Reading the interface between a nanobody and a plasmid stabilization protein

The target was a plasmid stabilization protein from Coriobacteriia. Its site combined a helical face, a short hydrophobic stretch of strand and neighboring loops with several charged side chains.

Target sequence: MGRVMTTLKPVYRPRASYDIESVVAYIGHVLDSPNAARAWYEQMKGAVSLLCQNPDLGRPFEDDRLALKDRRSFLVGKYRLFYSYSADTLTVWRVVHTSQDMDDYALVDLVD

Starting nanobody sequence: EVQLVESGGGLVQPGGSLRLSCAASGFTFGGFHMSWVRQAPGKGLEWVATISYDGEENDYVDSVKGRFTISRDNAKKSLYLQMNSLRAEDTAVYYCAKIPFDEGPGFRAYRGQGTLVTVSS

Predicted structure:
């Protein structure tokens, strides 16, 4: 019995990688909590893995300022992960703290 | 320990109705948004609906809008999904889930064991 569904391959946009690295650095260095930073990183990787197996688990993200209709979001702890997917790939666009609003500047990073 | 127990599934004909329930314990139920997700045979998990902690805001996947209603009773620590005008494509195991996930190590999207809804002639 092969897989019932295809597991997508994760691809991180450069800004998403920077988002993740910035949170890890903040928790590990500024808060002097390297174990918590490691745990946070593993939580994010686990969420991406879950979405690669279940890409429709996230909610469609709709914003009148965004013409694209294929973006989705998924809440992980205090962070919101923005992603999209195709037939074989799940693209991670941003990882932002839930206290941050998605302004016009931030929306630019959800395209290209 | 977070526990979620879904019930109310069953076999129903197209156009029929079912009401799903989810009994919650082990956390402050009224402090968390709650969701229903489903898994159709041979498919991955799909988000269906979310309701805010106080029950004042909710959202649905487009395919169920107008047919499904999410609700909650914080005094009874219970989440509900009223499903009307059921279609064959609604056949799935339905899970309730606490949102957002805890910040602990690893992924902790907690959900119950699910309740099976079968829509068939």
């Amino acid at each position: 019995m092969g897989r019932v569904m295809t597991t997508l391959k994760p691809v991180y946009r450069p800004r998403a990688s920077y988002d993740i690295e910035s949170v890890v650095a903040y928790i590990g260095h500024v808060l002097d909590s390297p174990n918590a930073a490691r745990a946070w990183y593993e939580q994010m990787k686990g969420a991406v893995s879950l979405l690669c197996q279940n890409p429709d688990l996230g909610r469609p993200f709709e914003d009148d300022r965004l013409a694209l209709k294929d973006r989705r979001s998924f809440l992980v702890g205090k962070y919101r992960l923005f992603y999209s997917y195709s037939a074989d790939t799940l693209t991670v666009w941003r990882v932002v703290h839930t206290s941050q609003d998605m302004d016009d500047y931030a929306l630019v990073d959800l395209v290209d | 320990e977070v526990q979620l127990v879904e019930s109310g599934g069953g076999l129903v004909q197209p156009g029929g109705s079912l009401r799903l329930s989810c009994a919650a314990s082990g956390f402050t139920f009224g402090g968390f948004h709650m969701s229903w997700v489903r898994q159709a045979p041979g498919k991955g998990l799909e988000w269906v609906a979310t309701i805010s902690y106080d029950g004042e805001e909710n959202d649905y996947v487009d395919s169920v809008k107008g047919r499904f209603t999410i609700s909650r009773d914080n005094a009874k620590k219970s989440l509900y999904l009223q499903m009307n005008s059921l279609r064959a494509e609604d056949t799935a195991v339905y899970y309730c889930a606490k949102i957002p996930f805890d910040e602990g190590p690893g992924f902790r999207a907690y959900r119950g064991q699910g309740t099976l809804v079968t829509v068939s002639s």

All structures and outcomes here were predicted by computation, and none was tested experimentally. Numbering runs sequentially along each chain, without an antibody scheme.

Initially, the binder's framework residues Val37, Leu45, Glu46 and Trp47 met the target loop spanning Asn54 to Pro60, while CDR3 lay across the helix and strand. Each candidate was built from and compared with the reference, the best design up to that point, and only improvements were carried forward.

Relative to the reference, Pro100Tyr was predicted to bind far worse. The CDR3 proline had rested against target Leu75, and the mutant could not be placed reliably. Proline restricts the backbone, so it may have shaped the loop as well as supplying a contact.

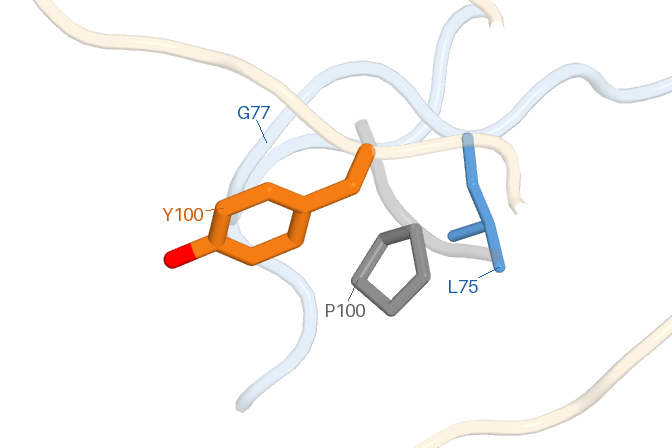
Pro100Tyr is overlaid on the earlier pose, with the old side chain gray, the new one orange and target Leu75 and Gly77 blue. The close-ups each come from a single predicted structure, whose polar contacts are dashed; the discussion ignores those that don't recur across predictions.

As for Asp59Val/Glu103Trp, predicted binding ended up far weaker, with no dependable pose. Asp59 in CDR2 had formed a salt bridge with target Arg59, which valine cannot do, whereas Glu103 in CDR3 had lacked a steady partner. Either mutation could have contributed.

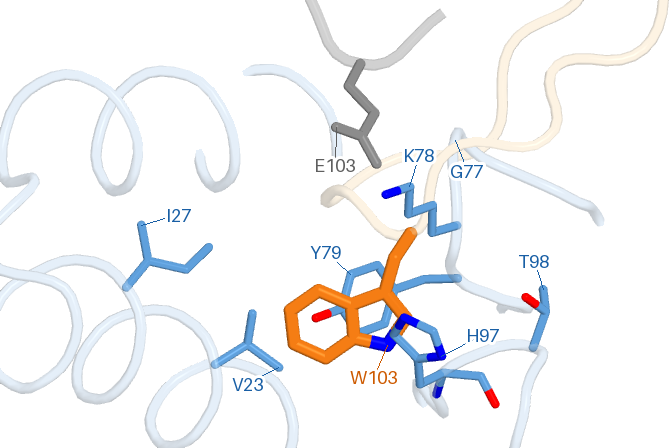
Glu103Trp is overlaid on the earlier pose near target residues including Gly77, Lys78 and Tyr79.

The computed effect of Gly106Glu on binding was a reduction. This CDR3 glycine had made no lasting contact and the mutant's placement was uncertain, so contacts did not explain the loss.

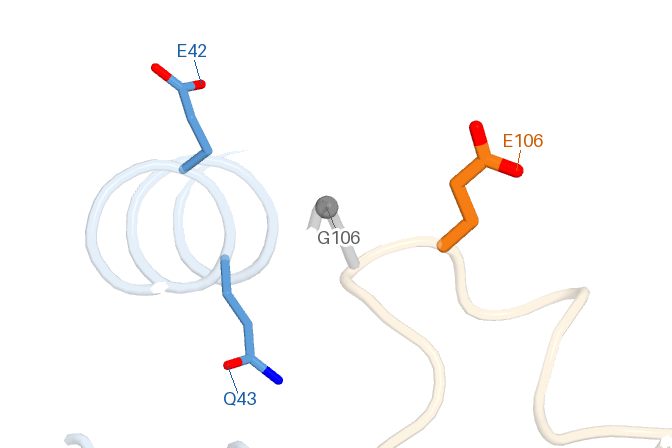
Gly106Glu is overlaid on the earlier pose beside target Glu42 and Gln43.

For Ile99Met/Glu103Arg, the direction of predicted binding was sharply downward. Methionine replaced a branched CDR3 side chain that had leaned on target Leu75, and arginine reversed the charge at binder position 103. No reliable pose emerged, and the two effects could not be separated.

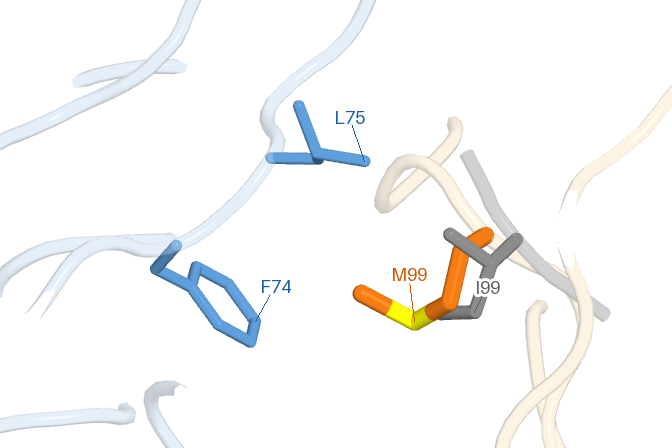
Ile99Met is shown with target Phe74 and Leu75.

Phe101Gly/Phe107Gln was expected to make a far poorer binder than the reference. Binder Phe101 had touched target Phe74, and binder Phe107 had covered target Gly46, Ala47, Leu50 and Phe74. Removing both rings probably stripped CDR3 of much of its hydrophobic contact, and the model found no convincing arrangement.

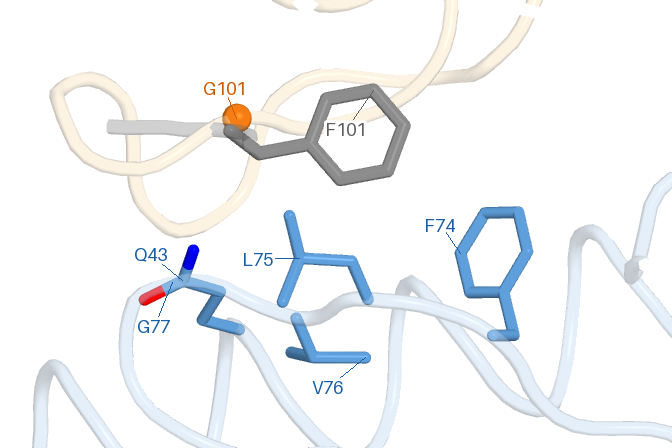
Phe101Gly is shown with target Gln43 and Phe74 through Gly77.

Relative to the reference, Asp59Lys/Phe101Met was predicted to bind far worse. Lysine put a positive charge where aspartate had paired with target Arg59, and methionine removed the ring beside target Phe74. Both were plausible causes, but there was no trustworthy pose to examine.

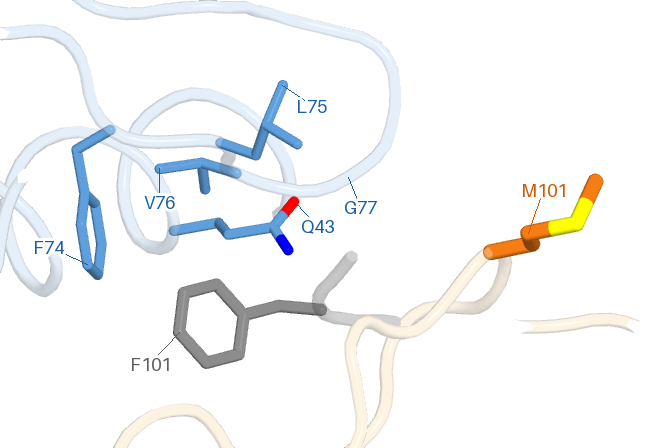
Phe101Met is overlaid on the earlier pose near target Gln43 and Phe74 through Gly77.

As for Ile99Leu/Asp102Asn, modelled binding ended up weaker. Leucine moved the branch point of the side chain beside target Leu75. Asparagine removed the charge of CDR3 Asp102, which had been linked to target Gln43 by a hydrogen bond involving backbone. The mutant's position was uncertain, and neither mutation could be blamed alone.

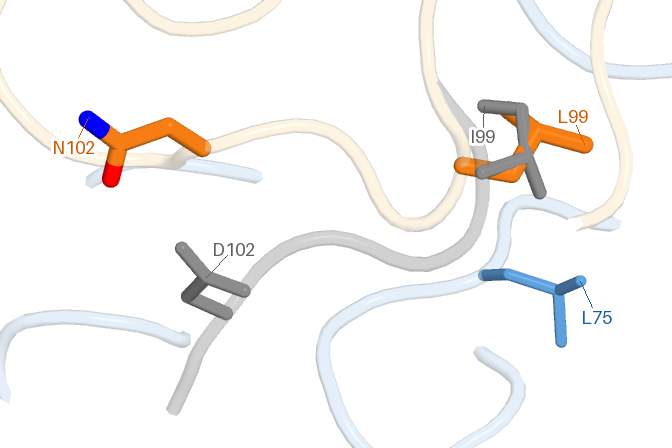
Ile99Leu/Asp102Asn is overlaid on the earlier pose with target Leu75.

The predicted effect of Asp59Leu on binding was a large reduction, again without a settled pose. Leucine resembles aspartate in shape but has no charge. Like valine and lysine before it, it could not form the salt bridge to target Arg59, which suggested that this pairing mattered in the starting design.

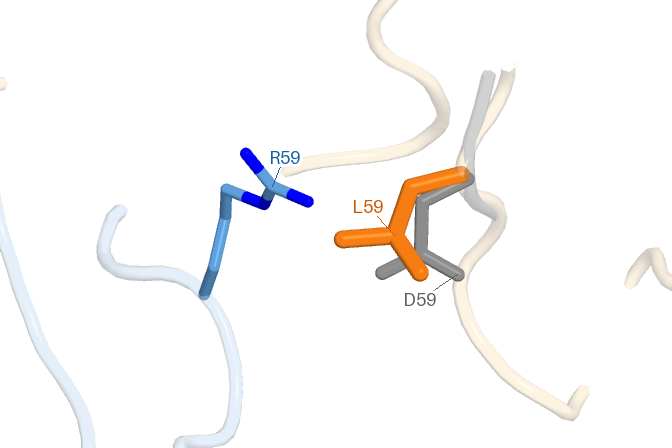
Asp59Leu is overlaid on the earlier pose beside target Arg59.

With Phe101Asp, computed binding went steeply downward. The ring that had met target Phe74 gave way to a small charged group, and the binder could no longer be placed with confidence. Burying a carboxylate against a nonpolar surface is costly, and this probably added to the loss of the ring.

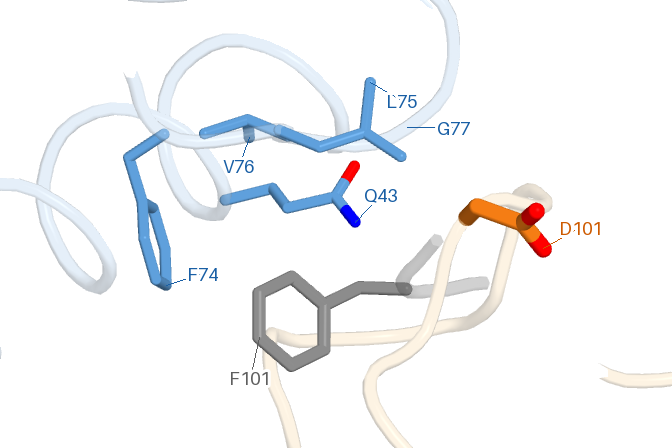
Phe101Asp is shown with target Gln43 and Phe74 through Gly77.

Phe107Tyr gave a binder expected to be on par with the reference. Tyrosine still lay against target Gly46 and Leu50 and added hydrogen bonds to the backbone of target Gln43 and Ala47, but the contact with target Phe74 disappeared. The gains may simply have balanced the losses, and phenylalanine was retained.

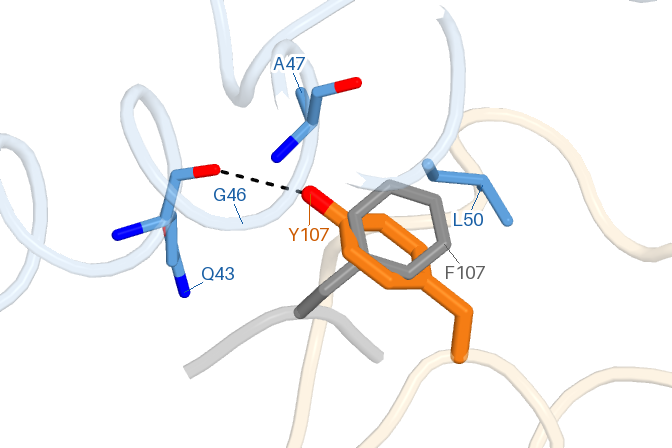
Phe107Tyr is shown with the old binder overlaid on the new pose, beside target Gln43, Gly46, Ala47 and Leu50.

Relative to the reference, Glu103Asn was predicted to bind about the same and was not kept. Neither side chain had a consistent partner on the target, so the negative charge at this CDR3 position appeared dispensable.

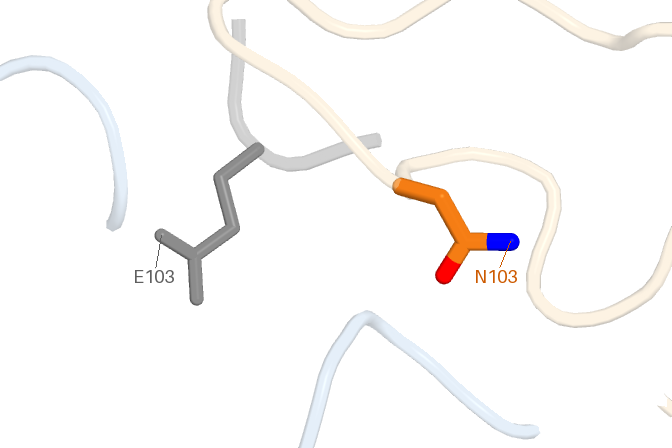
Glu103Asn is shown with the old binder overlaid on the new pose and no target residue near enough to draw.

As for His33Tyr, predicted binding ended up stronger, and this candidate became the reference. Neither histidine nor tyrosine at this CDR1 position touched the target steadily, so direct contacts did not account for the gain. The larger ring may have supported the binder's own loops.

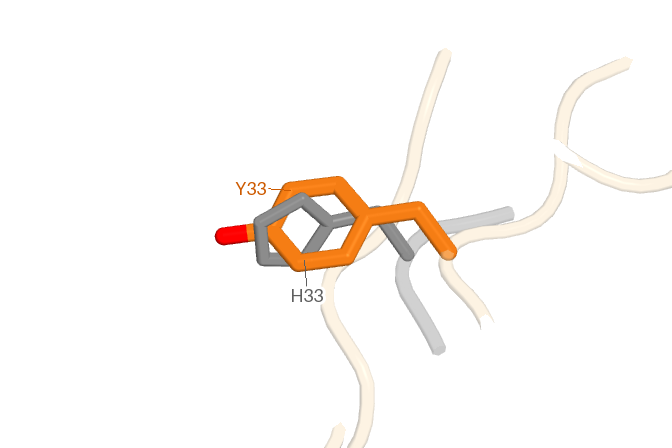
His33Tyr is shown with no target residue near enough to draw.

The computed effect of Asp102Met on binding, judged against the new reference, was neutral. In that reference, binder Asp102 was hydrogen-bonded to the backbone of target Gly77. Methionine bonded to the same glycine through its own backbone and also reached target Leu50. Meanwhile binder Phe107 lost touch with that leucine, and binder Asp59 no longer rested against target Arg59. These changes perhaps cancelled out, and aspartate stayed.

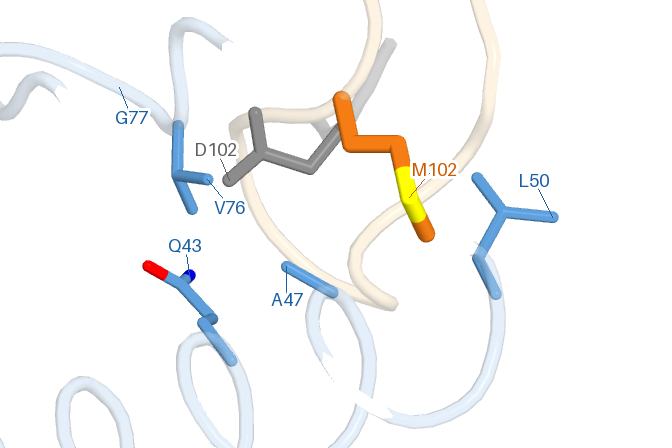
Asp102Met is shown with target Gln43, Ala47, Leu50, Val76 and Gly77.

For Phe101Leu, the direction of predicted binding was sharply downward. The reference ring had contacted target Leu57 and Phe74. Leucine kept target Phe74 but exchanged Leu57 for Ala47, and it formed backbone hydrogen bonds with target Leu75 and Gly77. Binder Asp102 also gained a hydrogen bond to target Gln43. The extra bonds evidently did not compensate. Every candidate lacking this ring had fared far worse, which suggested that its size and flat shape mattered beyond hydrophobicity alone.

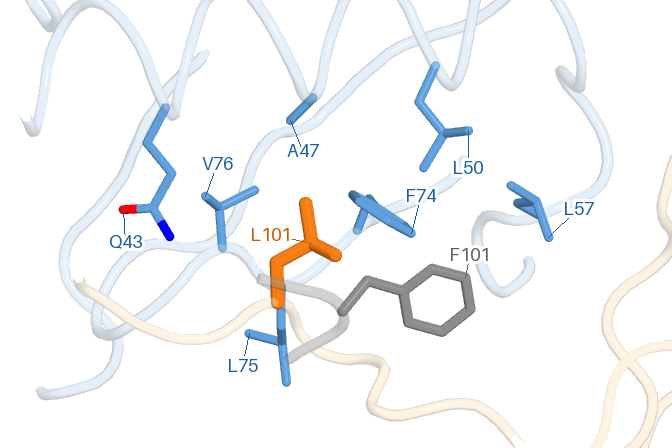
Phe101Leu is shown among target residues including Ala47, Leu57, Phe74 and Leu75.

Tyr33Asp was expected to make a far poorer binder than the reference. The tyrosine had no regular target contact to lose, yet the mutant had no dependable pose. Histidine, tyrosine and aspartate together suggested an indirect role, perhaps structural support that a large ring supplied best.

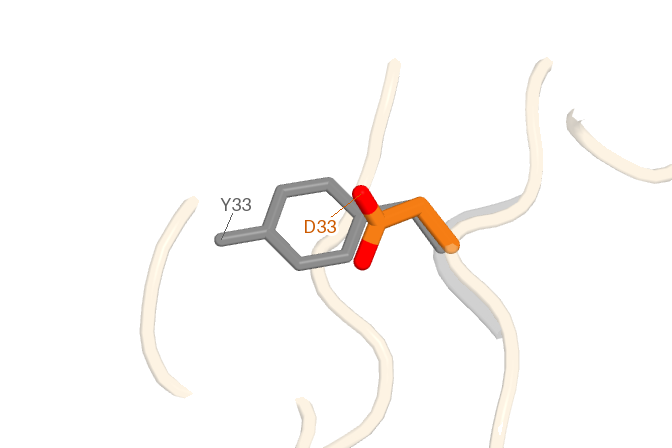
Tyr33Asp is overlaid on the earlier pose, with no target residue near enough to draw.

Relative to the reference, Gly104Leu was predicted to bind worse. This CDR3 glycine had only grazed target Gln43, whereas leucine settled against target Gln43 and Gly46. Added contact did not explain a loss, but the loop may have needed glycine's small size or backbone freedom.

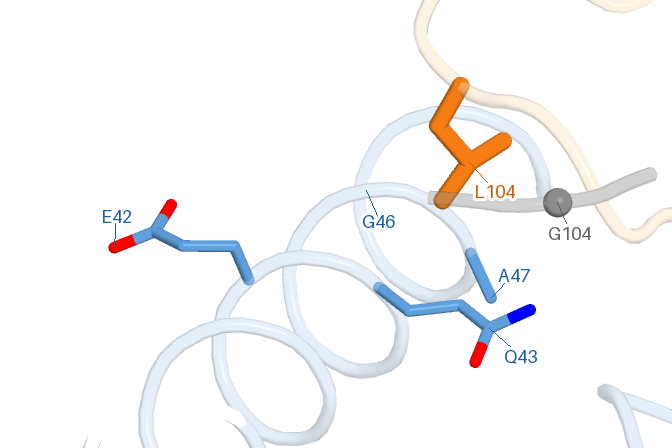
Gly104Leu is shown with the old binder overlaid on the new pose, beside target Glu42, Gln43, Gly46 and Ala47.

As for Ile99Glu/Ala109Leu, modelled binding ended up stronger, and both CDR3 mutations joined Tyr33 in the reference. Isoleucine had by then only brushed target Leu75, and glutamate lightly touched both that residue and the oppositely charged target Arg59. Leucine just reached target Leu50, where alanine had made no steady contact. Elsewhere, binder Phe107 gained target Val76, while binder Asp59 stopped packing against target Arg59. Charge attraction and added hydrophobic surface were both plausible benefits, but neither mutation was tried alone.

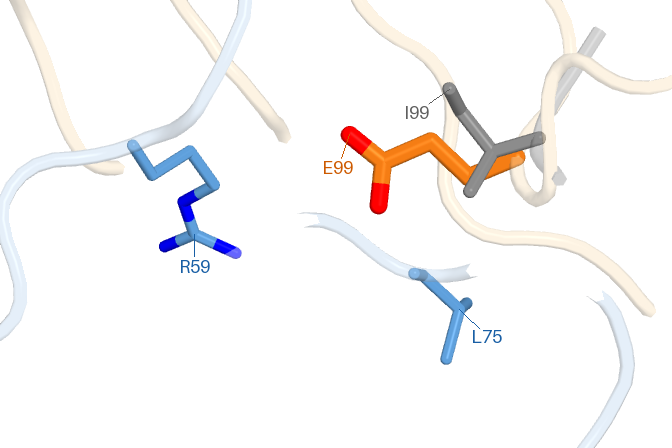
Ile99Glu is shown with target Arg59 and Leu75.

The predicted effect of Gly106Pro on binding was an improvement, and it too was carried forward. Glycine had skimmed target Gly46, and proline had no lasting contact of its own. Its neighbor, binder Pro105, now lay against target Ala39 and Gln43. Proline probably held the loop in a shape suited to the helix, a restraint that the glutamate tried earlier would not have supplied.

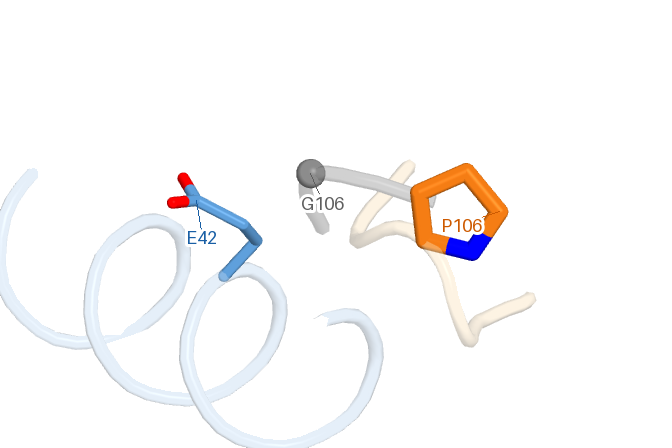
Gly106Pro is shown near target Glu42.

With Pro105Glu, computed binding went steeply downward. Proline's packing against target Ala39 and Gln43 gave way to a hydrogen bond with Gln43 involving backbone, and binder Asp102 gained a similar bond. However, binder Pro100 lost target Leu75, binder Phe101 lost target Leu57 and Phe74, and framework Asp62 came near the like charge of target Glu62. The proline therefore seemed to help position much of CDR3, and it was retained.

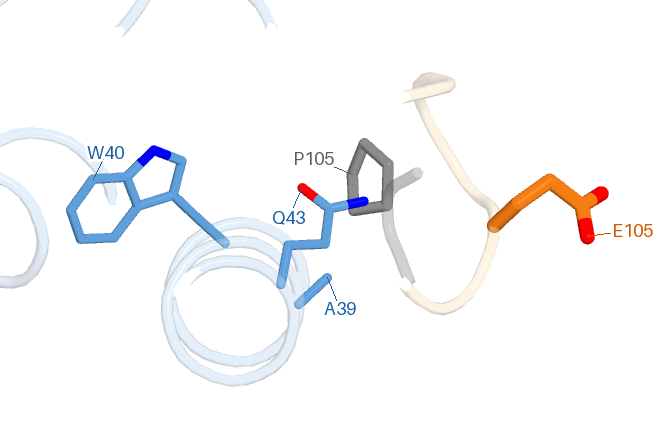
Pro105Glu is shown with target Ala39, Trp40 and Gln43.

The best design overall carried His33Tyr/Ile99Glu/Gly106Pro/Ala109Leu. It was predicted to bind far better than the starting nanobody, and its interface was modelled with confidence.

Final nanobody sequence: EVQLVESGGGLVQPGGSLRLSCAASGFTFGGFYMSWVRQAPGKGLEWVATISYDGEENDYVDSVKGRFTISRDNAKKSLYLQMNSLRAEDTAVYYCAKEPFDEGPPFRLYRGQGTLVTVSS

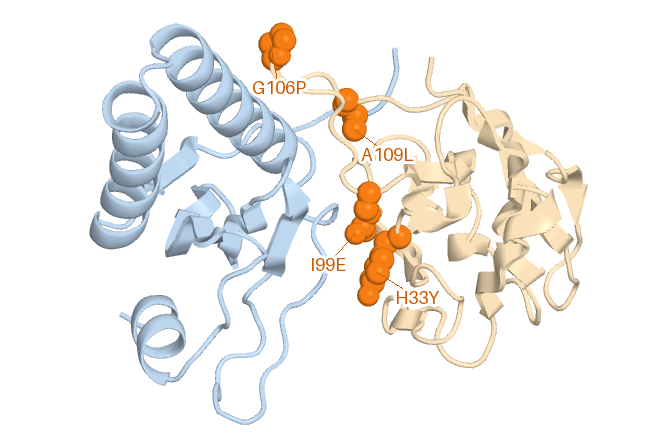
The final complex is shown with the target pale blue, the binder pale orange and the side chains that differ from the start as orange spheres.

Taken together, the predictions favored a binder that covered the target's helix and strand with a hydrophobic, well-shaped CDR3. Binder position 101 called for phenylalanine against target Leu57 and Phe74, and position 107 accepted phenylalanine or tyrosine against the helix around target Gly46 and Leu50. Binder Pro100 met target Leu75 and Gly77, and binder Pro105 met target Ala39 and Gln43, with Gly104 and Pro106 probably shaping the loop. Binder Asp102 supplied a hydrogen bond to target Gln43, although positions 102 and 103 had each tolerated a substitution.

Framework Val37, Leu45, Glu46 and Trp47 held the target loop from Asn54 to Pro60, but they were never varied, so their preferences remained unknown. The predictions also favored tyrosine at binder position 33 and the Glu99/Leu109 pair. Aspartate was the safest choice at binder position 59, even though its salt bridge was not among the final contacts. They disfavored removing the interface rings, replacing the CDR3 prolines, adding bulk at position 104, and placing acidic side chains at binder positions 33, 101, 105 or 106.